# Side-chain replacements in a minibinder against TusB

The surface at issue on the sulfurtransferase TusB, from Gammaproteobacteria, spans helices, strands and the loops around them, and mixes aromatic and aliphatic side chains with polar and charged ones. Mutants of an 89-residue helical minibinder were ranked against this target. All structures and binding effects here were model predictions, and experiments might show something different.

Target sequence: MLYIINKSHTDNLALSKCLQTASATDVVLLIEHAVYAALELSQSPLTAMAGSAVTVYALSPDMQARGVQQAACLDFIQYVDYAGFVELVAANQPIRSCF

Starting binder sequence: SSAKLRAKRIKRMIRKTMKKIVKLLKKKMPGLKPDVKIPKEEEMEEEAEKLSEEQILEKAKKMGAKMLKGFIKAIEKAQAAGGKPASSS

Here is the predicted structure of the unmutated complex.
């Protein structure tokens, strides 16, 4: 399953709730304001995902729009552009928005 | 002027990116019918003539985000429709 999260970890509990639901075969994608949760210093719920089998992606166009640098992010975060988004959806169905 | 040419280039890039996403989704997920409208080139040209370069770029970023959310909602709707038989209703 692909979980898609669009709100910052400080805006609501959607990120933490979806991470608790995700299993080892699931994938997480951060879009819009949720990309701030990828920052190492944000102390988001993603910090507990180090060493987890859950793969976490951030949408690079949304990071660029917000000035979030990959060098400042948790080291296990992976990155996709719009084409990569389509590949994730195709490979990890069903999808669920955690908005 | 050179500002007009740059504005046309930015509009074409946005439109091309959105068409790629639609084409890839249709190829990877046949039968998906996303309810996402891609602006026509004429509409984007008219709008760009009224905006500065920075406003065009900012609008392009917002349009990409809006369309991505529209794709996500369309895929979720298609998933729900495929798994929801209404036997008695």
């Amino acid at each position: 399953m692909l979980y898609i999260i669009n709100k910052s970890h400080t805006d609501n509990l959607a990120l933490s709730k979806c991470l608790q639901t995700a299993s080892a075969t699931d994938v997480v994608l951060l879009i819009e304001h949720a990309v701030y949760a990828a920052l190492e210093l944000s102390q988001s719920p993603l910090t507990a995902m180090a060493g987890s089998a859950v793969t976490v992606y951030a949408l690079s166009p949304d990071m660029q729009a917000r000035g979030v640098q990959q060098a400042a992010c948790l080291d296990f975060i992976q990155y996709v552009d719009y084409a990569g988004f389509v590949e994730l959806v195709a490979a990890n169905q069903p999808i669920r928005s955690c908005f | 002027s050179s500002a007009k040419l740059r504005a046309k280039r930015i509009k074409r890039m946005i439109r091309k990116t959105m068409k790629k996403i639609v084409k890839l989704l249709k190829k990877k997920m046949p039968g998906l019918k996303p309810d996402v409208k891609i602006p026509k080139e004429e509409e984007m040209e008219e709008e760009a003539e009224k905006l500065s370069e920075e406003q065009i770029l900012e609008k392009a970023k917002k349009m990409g985000a809006k369309m991505l959310k529209g794709f996500i909602k369309a895929i979720e709707k298609a998933q729900a429709a495929g798994g929801k038989p209404a036997s008695s209703s």

Each mutant was made from, and compared with, the best design so far. At first that was the starting design, which could not be placed on TusB with confidence. All replacements were in the binder.

## L68A/K69E/I75V

L68A/K69E/I75V scored below the starting design. These helix 3 replacements shortened two hydrophobic side chains and reversed a charge. Losing nonpolar surface may have mattered, but neither design had a reliable placement, so no contact could explain the result.

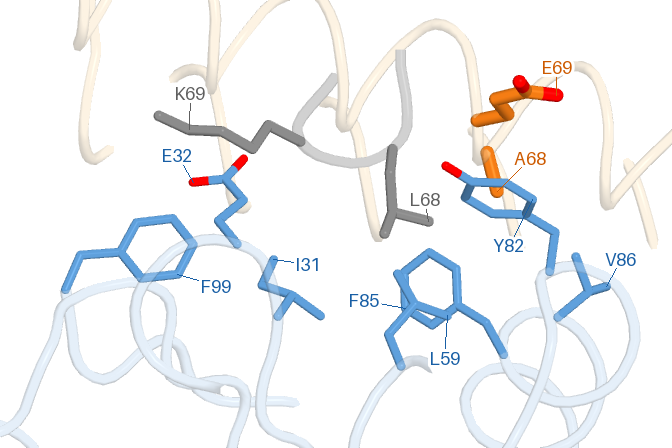
L68A and K69E with target Ile31, Glu32, Tyr82 and Phe85, showing old side chains in gray, new ones in orange and target residues in blue. Throughout, dashed lines are the polar contacts of just the one model drawn; the text follows the consensus of the predictions, so the two can differ.

## D35K/K69R

D35K/K69R was predicted to be tolerated, ranking about level with the start, and was not carried forward. A loop aspartate became a positive lysine, while Lys69 in helix 3 kept its charge as arginine. The binder's position on the target remained uncertain.

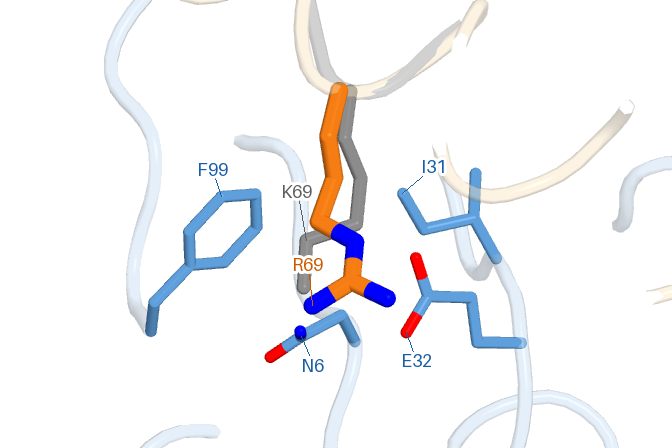
K69R with target Asn6, Ile31, Glu32 and Phe99.

## G64A/L68F/I72P

The G64A/L68F/I72P mutant was expected to be a weaker binder than the start. All three sites lay in helix 3. Proline lacks the backbone NH needed for helical hydrogen bonding, which made Pro72 a plausible cause, although there was no dependable complex to check.

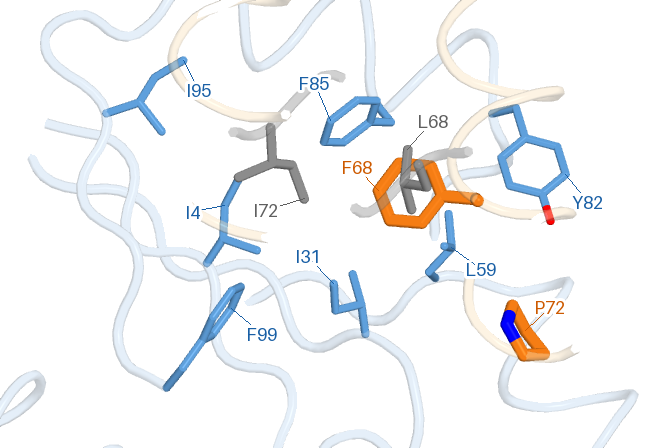
L68F and I72P with target Ile4, Ile31, Tyr82 and Phe85.

## L24V/A65Y/I72Q

Together, L24V/A65Y/I72Q were predicted to be damaging. Helix 1 received a valine, whose branching suits helices less well than leucine's, while helix 3 gained a bulky tyrosine and traded isoleucine for polar glutamine. The docking stayed too uncertain to interpret.

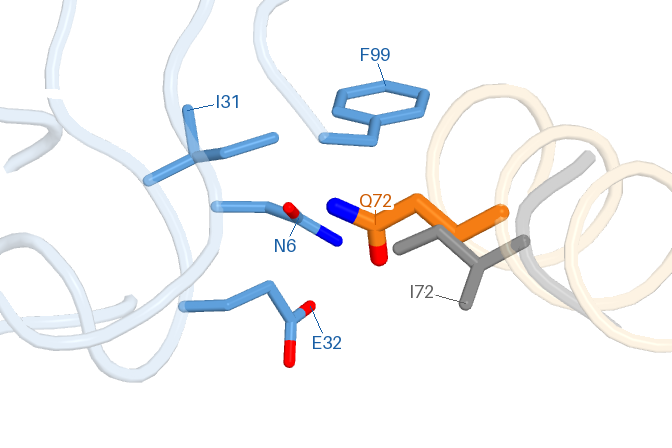
I72Q with target Asn6, Ile31, Glu32 and Phe99, the old binder overlaid on the new pose.

## K69M/I72T

K69M/I72T scored below the starting design. In helix 3, methionine removed a positive charge, and threonine put a small, hydroxyl-bearing side chain in place of a hydrophobic one. No trustworthy contacts were available to tell their effects apart.

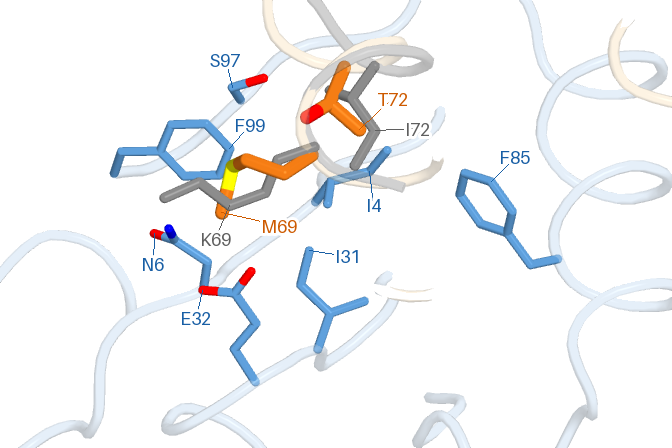
I72T and K69M with target Ile4, Glu32, Phe85 and Phe99.

## L24A/F71H/I72N

Weaker binding was expected of L24A/F71H/I72N. Helix 1 lost most of a leucine side chain, and two hydrophobic neighbours in helix 3 became polar. That could have cost packing within the binder or against TusB, but the binding mode was unresolved.

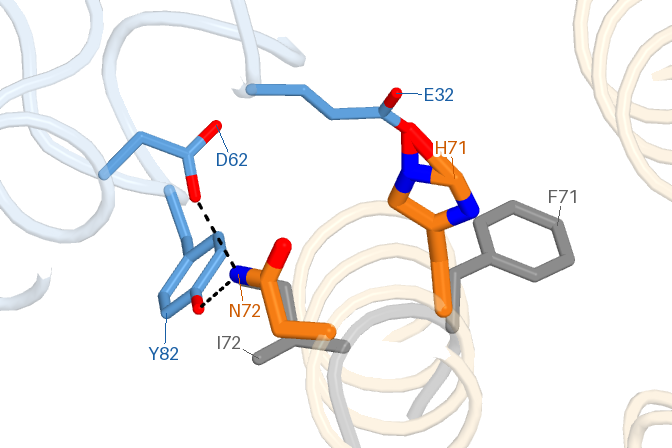
I72N and F71H with target Glu32, Asp62 and Tyr82, the old binder overlaid on the new pose.

## M29N/G64M/Q79F

The combination M29N/G64M/Q79F was predicted to be damaging. It made the loop residue Met29 polar and added large nonpolar side chains at two sites in helix 3. The added bulk did not settle the binder into a clear position.

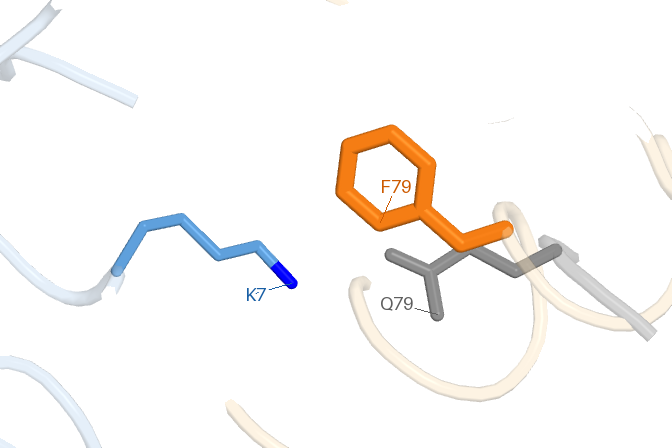
Q79F with target Lys7, the old binder overlaid on the new pose.

## I75W/Q79M

With I75W/Q79M, the design scored below the start. Late in helix 3, a broad indole ring replaced isoleucine, and methionine removed glutamine's hydrogen-bonding amide. Without a credible complex, the cause remained open.

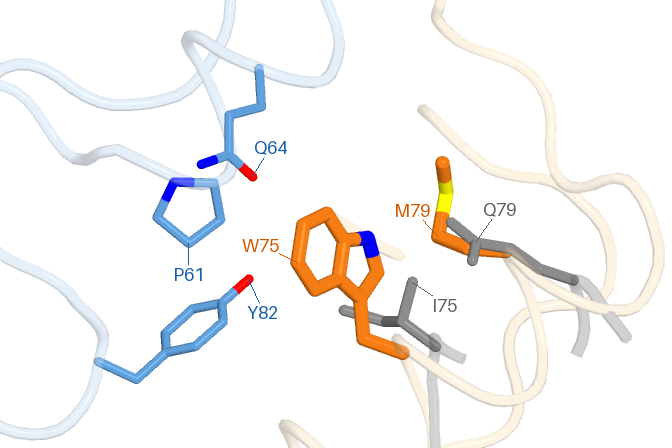
I75W and Q79M with target Pro61, Gln64 and Tyr82, the old binder overlaid on the new pose.

## M29Y/I72L

M29Y/I72L was expected to be a weaker binder. The helix 3 replacement only moved a branch in the side chain, whereas the loop exchanged flexible methionine for a rigid ring. Neither could be tied to a reliable target contact.

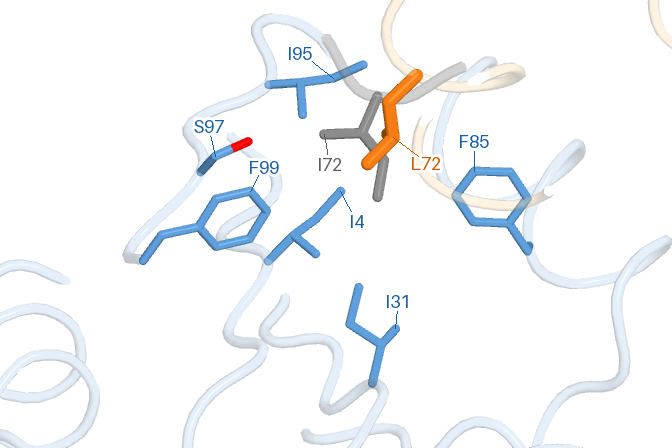
I72L with target Ile4, Ile31, Phe85 and Ile95.

## M29Y/L68Y

The pair M29Y/L68Y was predicted to be damaging. Tyrosines in the loop and helix 3 each added a ring and a hydroxyl, and the placement stayed doubtful. Binder Tyr29 was shared with the previous mutant, but neither mutant isolated it.

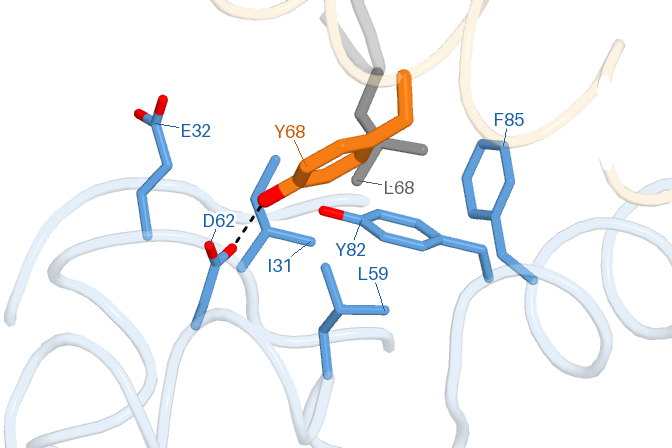
L68Y with target Ile31, Leu59, Tyr82 and Phe85.

## L68Y/I72M/Q79L

L68Y/I72M/Q79L scored below the starting design. These replacements reshaped one face of helix 3 while leaving it largely hydrophobic. No convincing orientation emerged, suggesting that hydrophobic character alone was not enough.

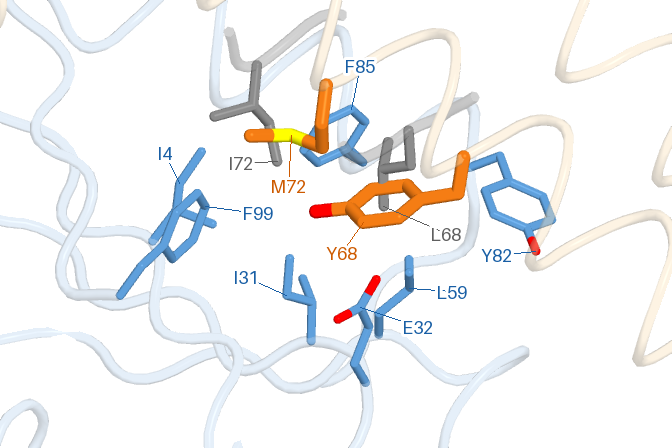
L68Y and I72M with target Ile4, Ile31, Tyr82 and Phe85.

## M29Y/Q79L

For M29Y/Q79L, the prediction was weaker binding. The loop tyrosine came with a helix 3 leucine, close to glutamine in size but unable to form side-chain hydrogen bonds. The complex was too poorly defined to show whether that mattered.

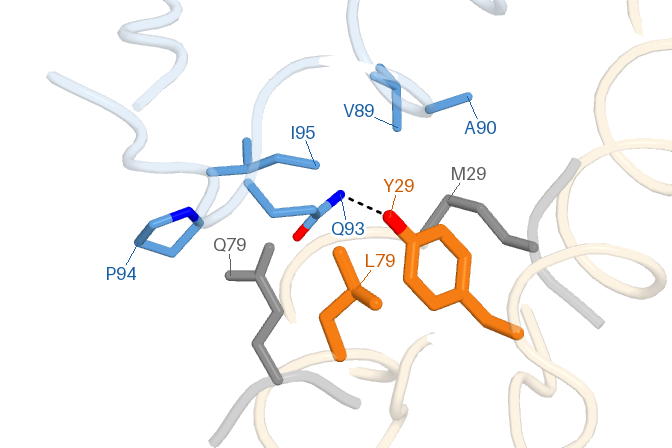
Q79L and M29Y with target Val89, Ala90, Gln93 and Ile95.

## L25H/A65R/L68F

L25H/A65R/L68F was predicted to be damaging. A helix 1 leucine became polar histidine, and helix 3 acquired a long, positive arginine and a phenyl ring. Again, there were no dependable contacts to account for the drop.

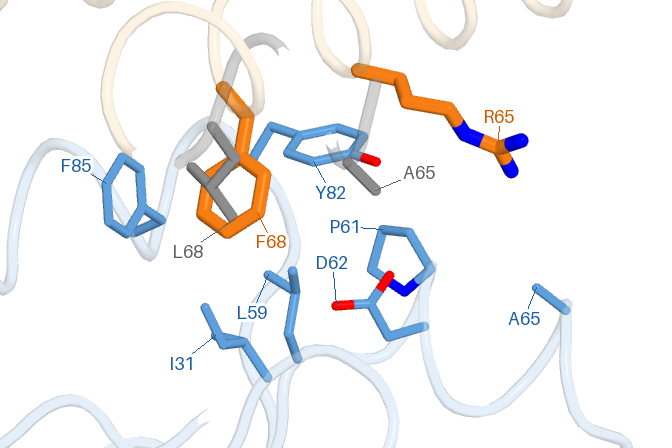
L68F and A65R with target Ile31, Asp62, Tyr82 and Phe85.

## E76D/Q79I

The E76D/Q79I mutant scored below the start and also lacked a secure placement. Aspartate kept the charge with a shorter reach, and isoleucine removed an amide. Aspartate favors helices less than glutamate does, so helix 3 itself may have suffered.

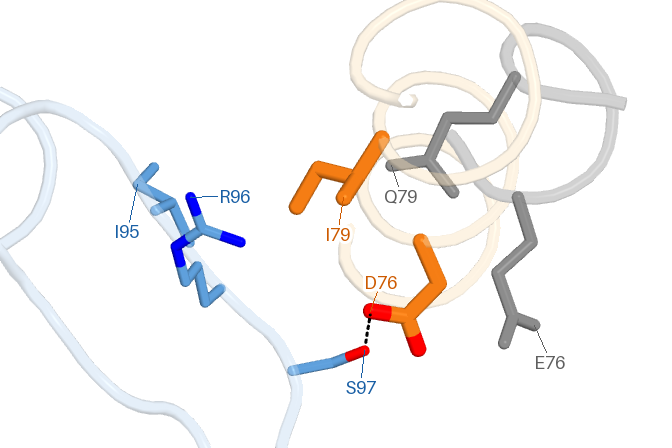
E76D and Q79I with target Ile95, Arg96 and Ser97, the old binder overlaid on the new pose.

## K69R/F71M/A78W

K69R/F71M/A78W scored far above the starting design and became the best design so far. The binder now had a well-defined position, with all three new helix 3 residues touching TusB. Binder Arg69 formed a salt bridge with target Glu32 and lay against target Phe99. Binder Met71 rested on target Phe85, and binder Trp78 met target Gln93.

Each pairing made chemical sense. Arginine can pair with a carboxylate while lying against a ring, methionine can bend around an aromatic neighbour, and tryptophan offers a broad packing surface. K69R had brought no clear gain alongside D35K, which suggested that it was insufficient alone, but no single replacement could be credited. All three were carried forward.

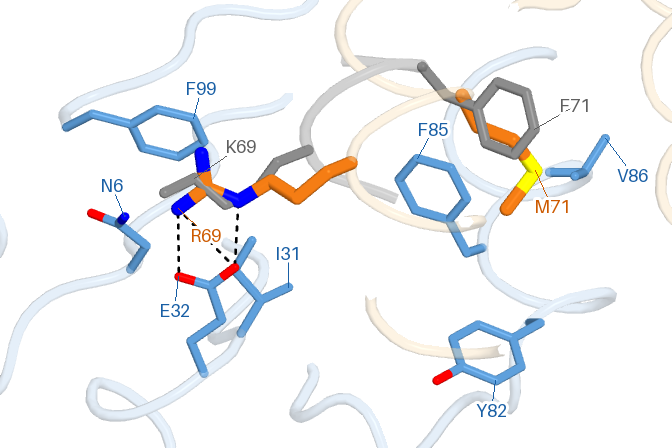
K69R and F71M with target Glu32, Phe85 and Phe99.

## R69E/M71F/Q79L

The modelled interface deteriorated with R69E/M71F/Q79L, so these helix 3 replacements were dropped. Binder Glu69 still touched target Phe99 and gained a hydrogen bond to target Asn6, but it put a negative charge against target Glu32, where the salt bridge had been. Restoring binder Phe71 lost the contact with target Phe85 and supplied no consistent substitute. Binder Gln79 had touched target Pro94 and Ile95 and hydrogen-bonded to the latter's backbone. Leucine lay against target Gln93 and Ile95 but could not make that bond.

Elsewhere, binder Thr17 reached target Tyr82, and binder Glu76 hydrogen-bonded to the backbone of target Ser97. Binder Lys28 left target Ala90, and the backbone of binder Gly64 and Ala65 lost its hydrogen bonds to target Tyr82. Charge repulsion, poorer packing and the missing amide could each have contributed.

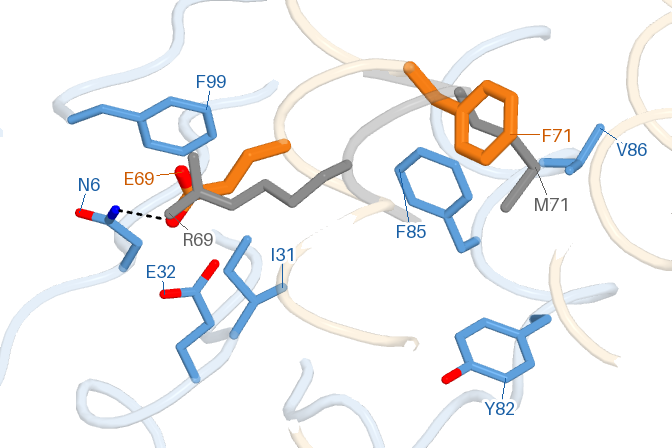
R69E and M71F with target Asn6, Glu32, Phe85 and Phe99.

## T17D/K61R/G70A

T17D/K61R/G70A was expected to be a weaker binder than the best design so far and was not kept. None of the three original residues had touched the target consistently. In binder helix 1, Asp17 now lay against target Tyr82. In binder helix 3, Arg61 reached target Ala65 but came close to the like charge of target Arg66, while Ala70 made no lasting contact.

New packing joined binder Met18, Ile21 and Arg69 to target Tyr82, Val86 and Glu32, respectively. Binder Leu24 lost target Ala83, and the backbone hydrogen bonds from binder Gly64 and Ala65 to target Tyr82 disappeared. One reading was that the added packing could not offset two awkwardly placed charges, an arginine near another arginine and a carboxylate against an aromatic residue.

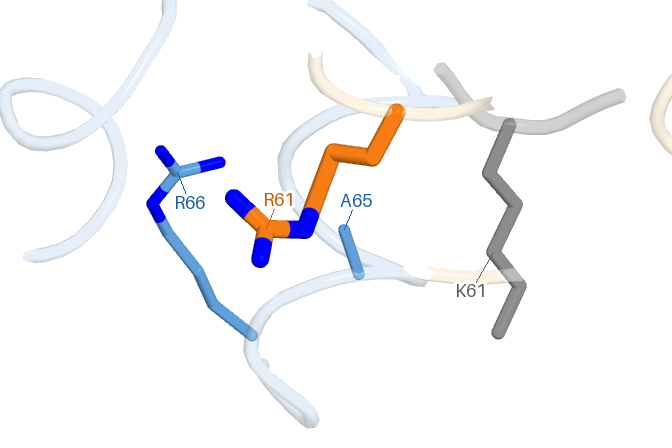
K61R with target Ala65 and Arg66.

## I21A/R69Y

The modelled interface improved greatly with I21A/R69Y, and both replacements were kept. In helix 3, binder Tyr69 gave up arginine's salt bridge but hydrogen-bonded to target Asn6 and Glu32, while fitting against target Ile31, Glu32 and Phe99. A ring tipped with a hydroxyl appeared to suit this partly polar, partly hydrophobic patch.

In helix 1, binder Ala21 touched target Tyr82, as isoleucine had. Further along that helix, binder Ile10 gained contact with target Ala65, and binder Met13 with target Pro61 and Gln64. The smaller side chain may have let the helix settle differently, although the two replacements were not tested separately.

Binder Lys28 lost target Ala90, and binder Gly64 and Ala65 lost their backbone hydrogen bonds to target Tyr82. The same bonds had vanished in the two preceding mutants, so their loss alone was unlikely to explain those declines.

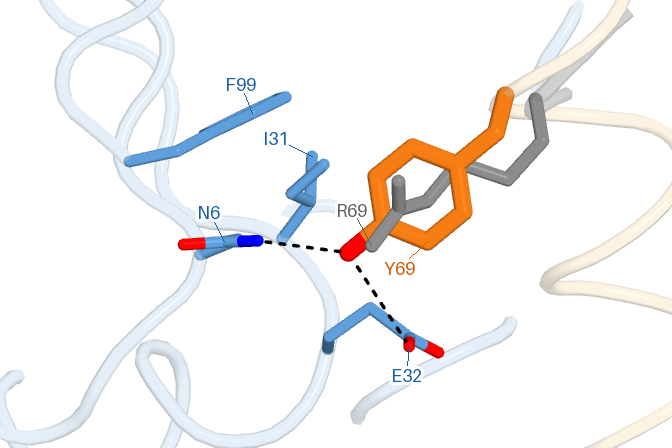
R69Y with target Asn6, Ile31, Glu32 and Phe99.

## The final design: I21A/K69Y/F71M/A78W

The best design overall carried I21A/K69Y/F71M/A78W relative to the start. It scored far above the starting design, and its interface was predicted with confidence.

Final binder sequence: SSAKLRAKRIKRMIRKTMKKAVKLLKKKMPGLKPDVKIPKEEEMEEEAEKLSEEQILEKAKKMGAKMLYGMIKAIEKWQAAGGKPASSS

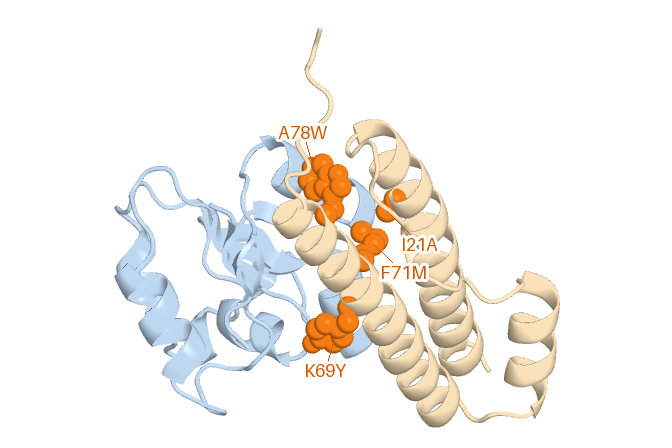
The whole final complex, with the target in pale blue, the binder in pale orange and the side chains that differ from the start as orange spheres.

## What the predictions favored against TusB

The predictions favored a hydrophobic stripe along binder helix 3, where Leu68, Met71, Ile72 and Ile75 gathered around target Phe85 and between them reached target Ile4, Ile31, Tyr82, Val89 and Ile95. Hydrogen-bonding side chains bordered it: binder Tyr69 at target Asn6 and Glu32, binder Glu76 at target Ser97, and binder Gln79 at the backbone of target Ile95. Binder Trp78 was retained but had no consistent contact in the final complex, leaving its role uncertain.

Binder helix 1 supplied a second nonpolar surface. Its Ile10 and Met13 covered the target helix around Pro61 and Ala65, its Ile14, Met18 and small Ala21 met target Tyr82, and its Leu24 and Leu25 met target Val86. Binder Lys28 formed a salt bridge with target Glu87, and binder Met29 covered target Val89 and Ala90.

The predictions disfavored mutants that put negative charge beside target Glu32 or arginine close to target Arg66, removed the amide of binder Gln79, or replaced binder Met29, Leu68, Ile72 or Ile75. Because replacements always came in groups, these were trends rather than single-site rules. Overall, the favored binder had nonaromatic, hydrophobic side chains around target Phe85, a small residue at position 21, and a hydrogen-bonding ring at position 69.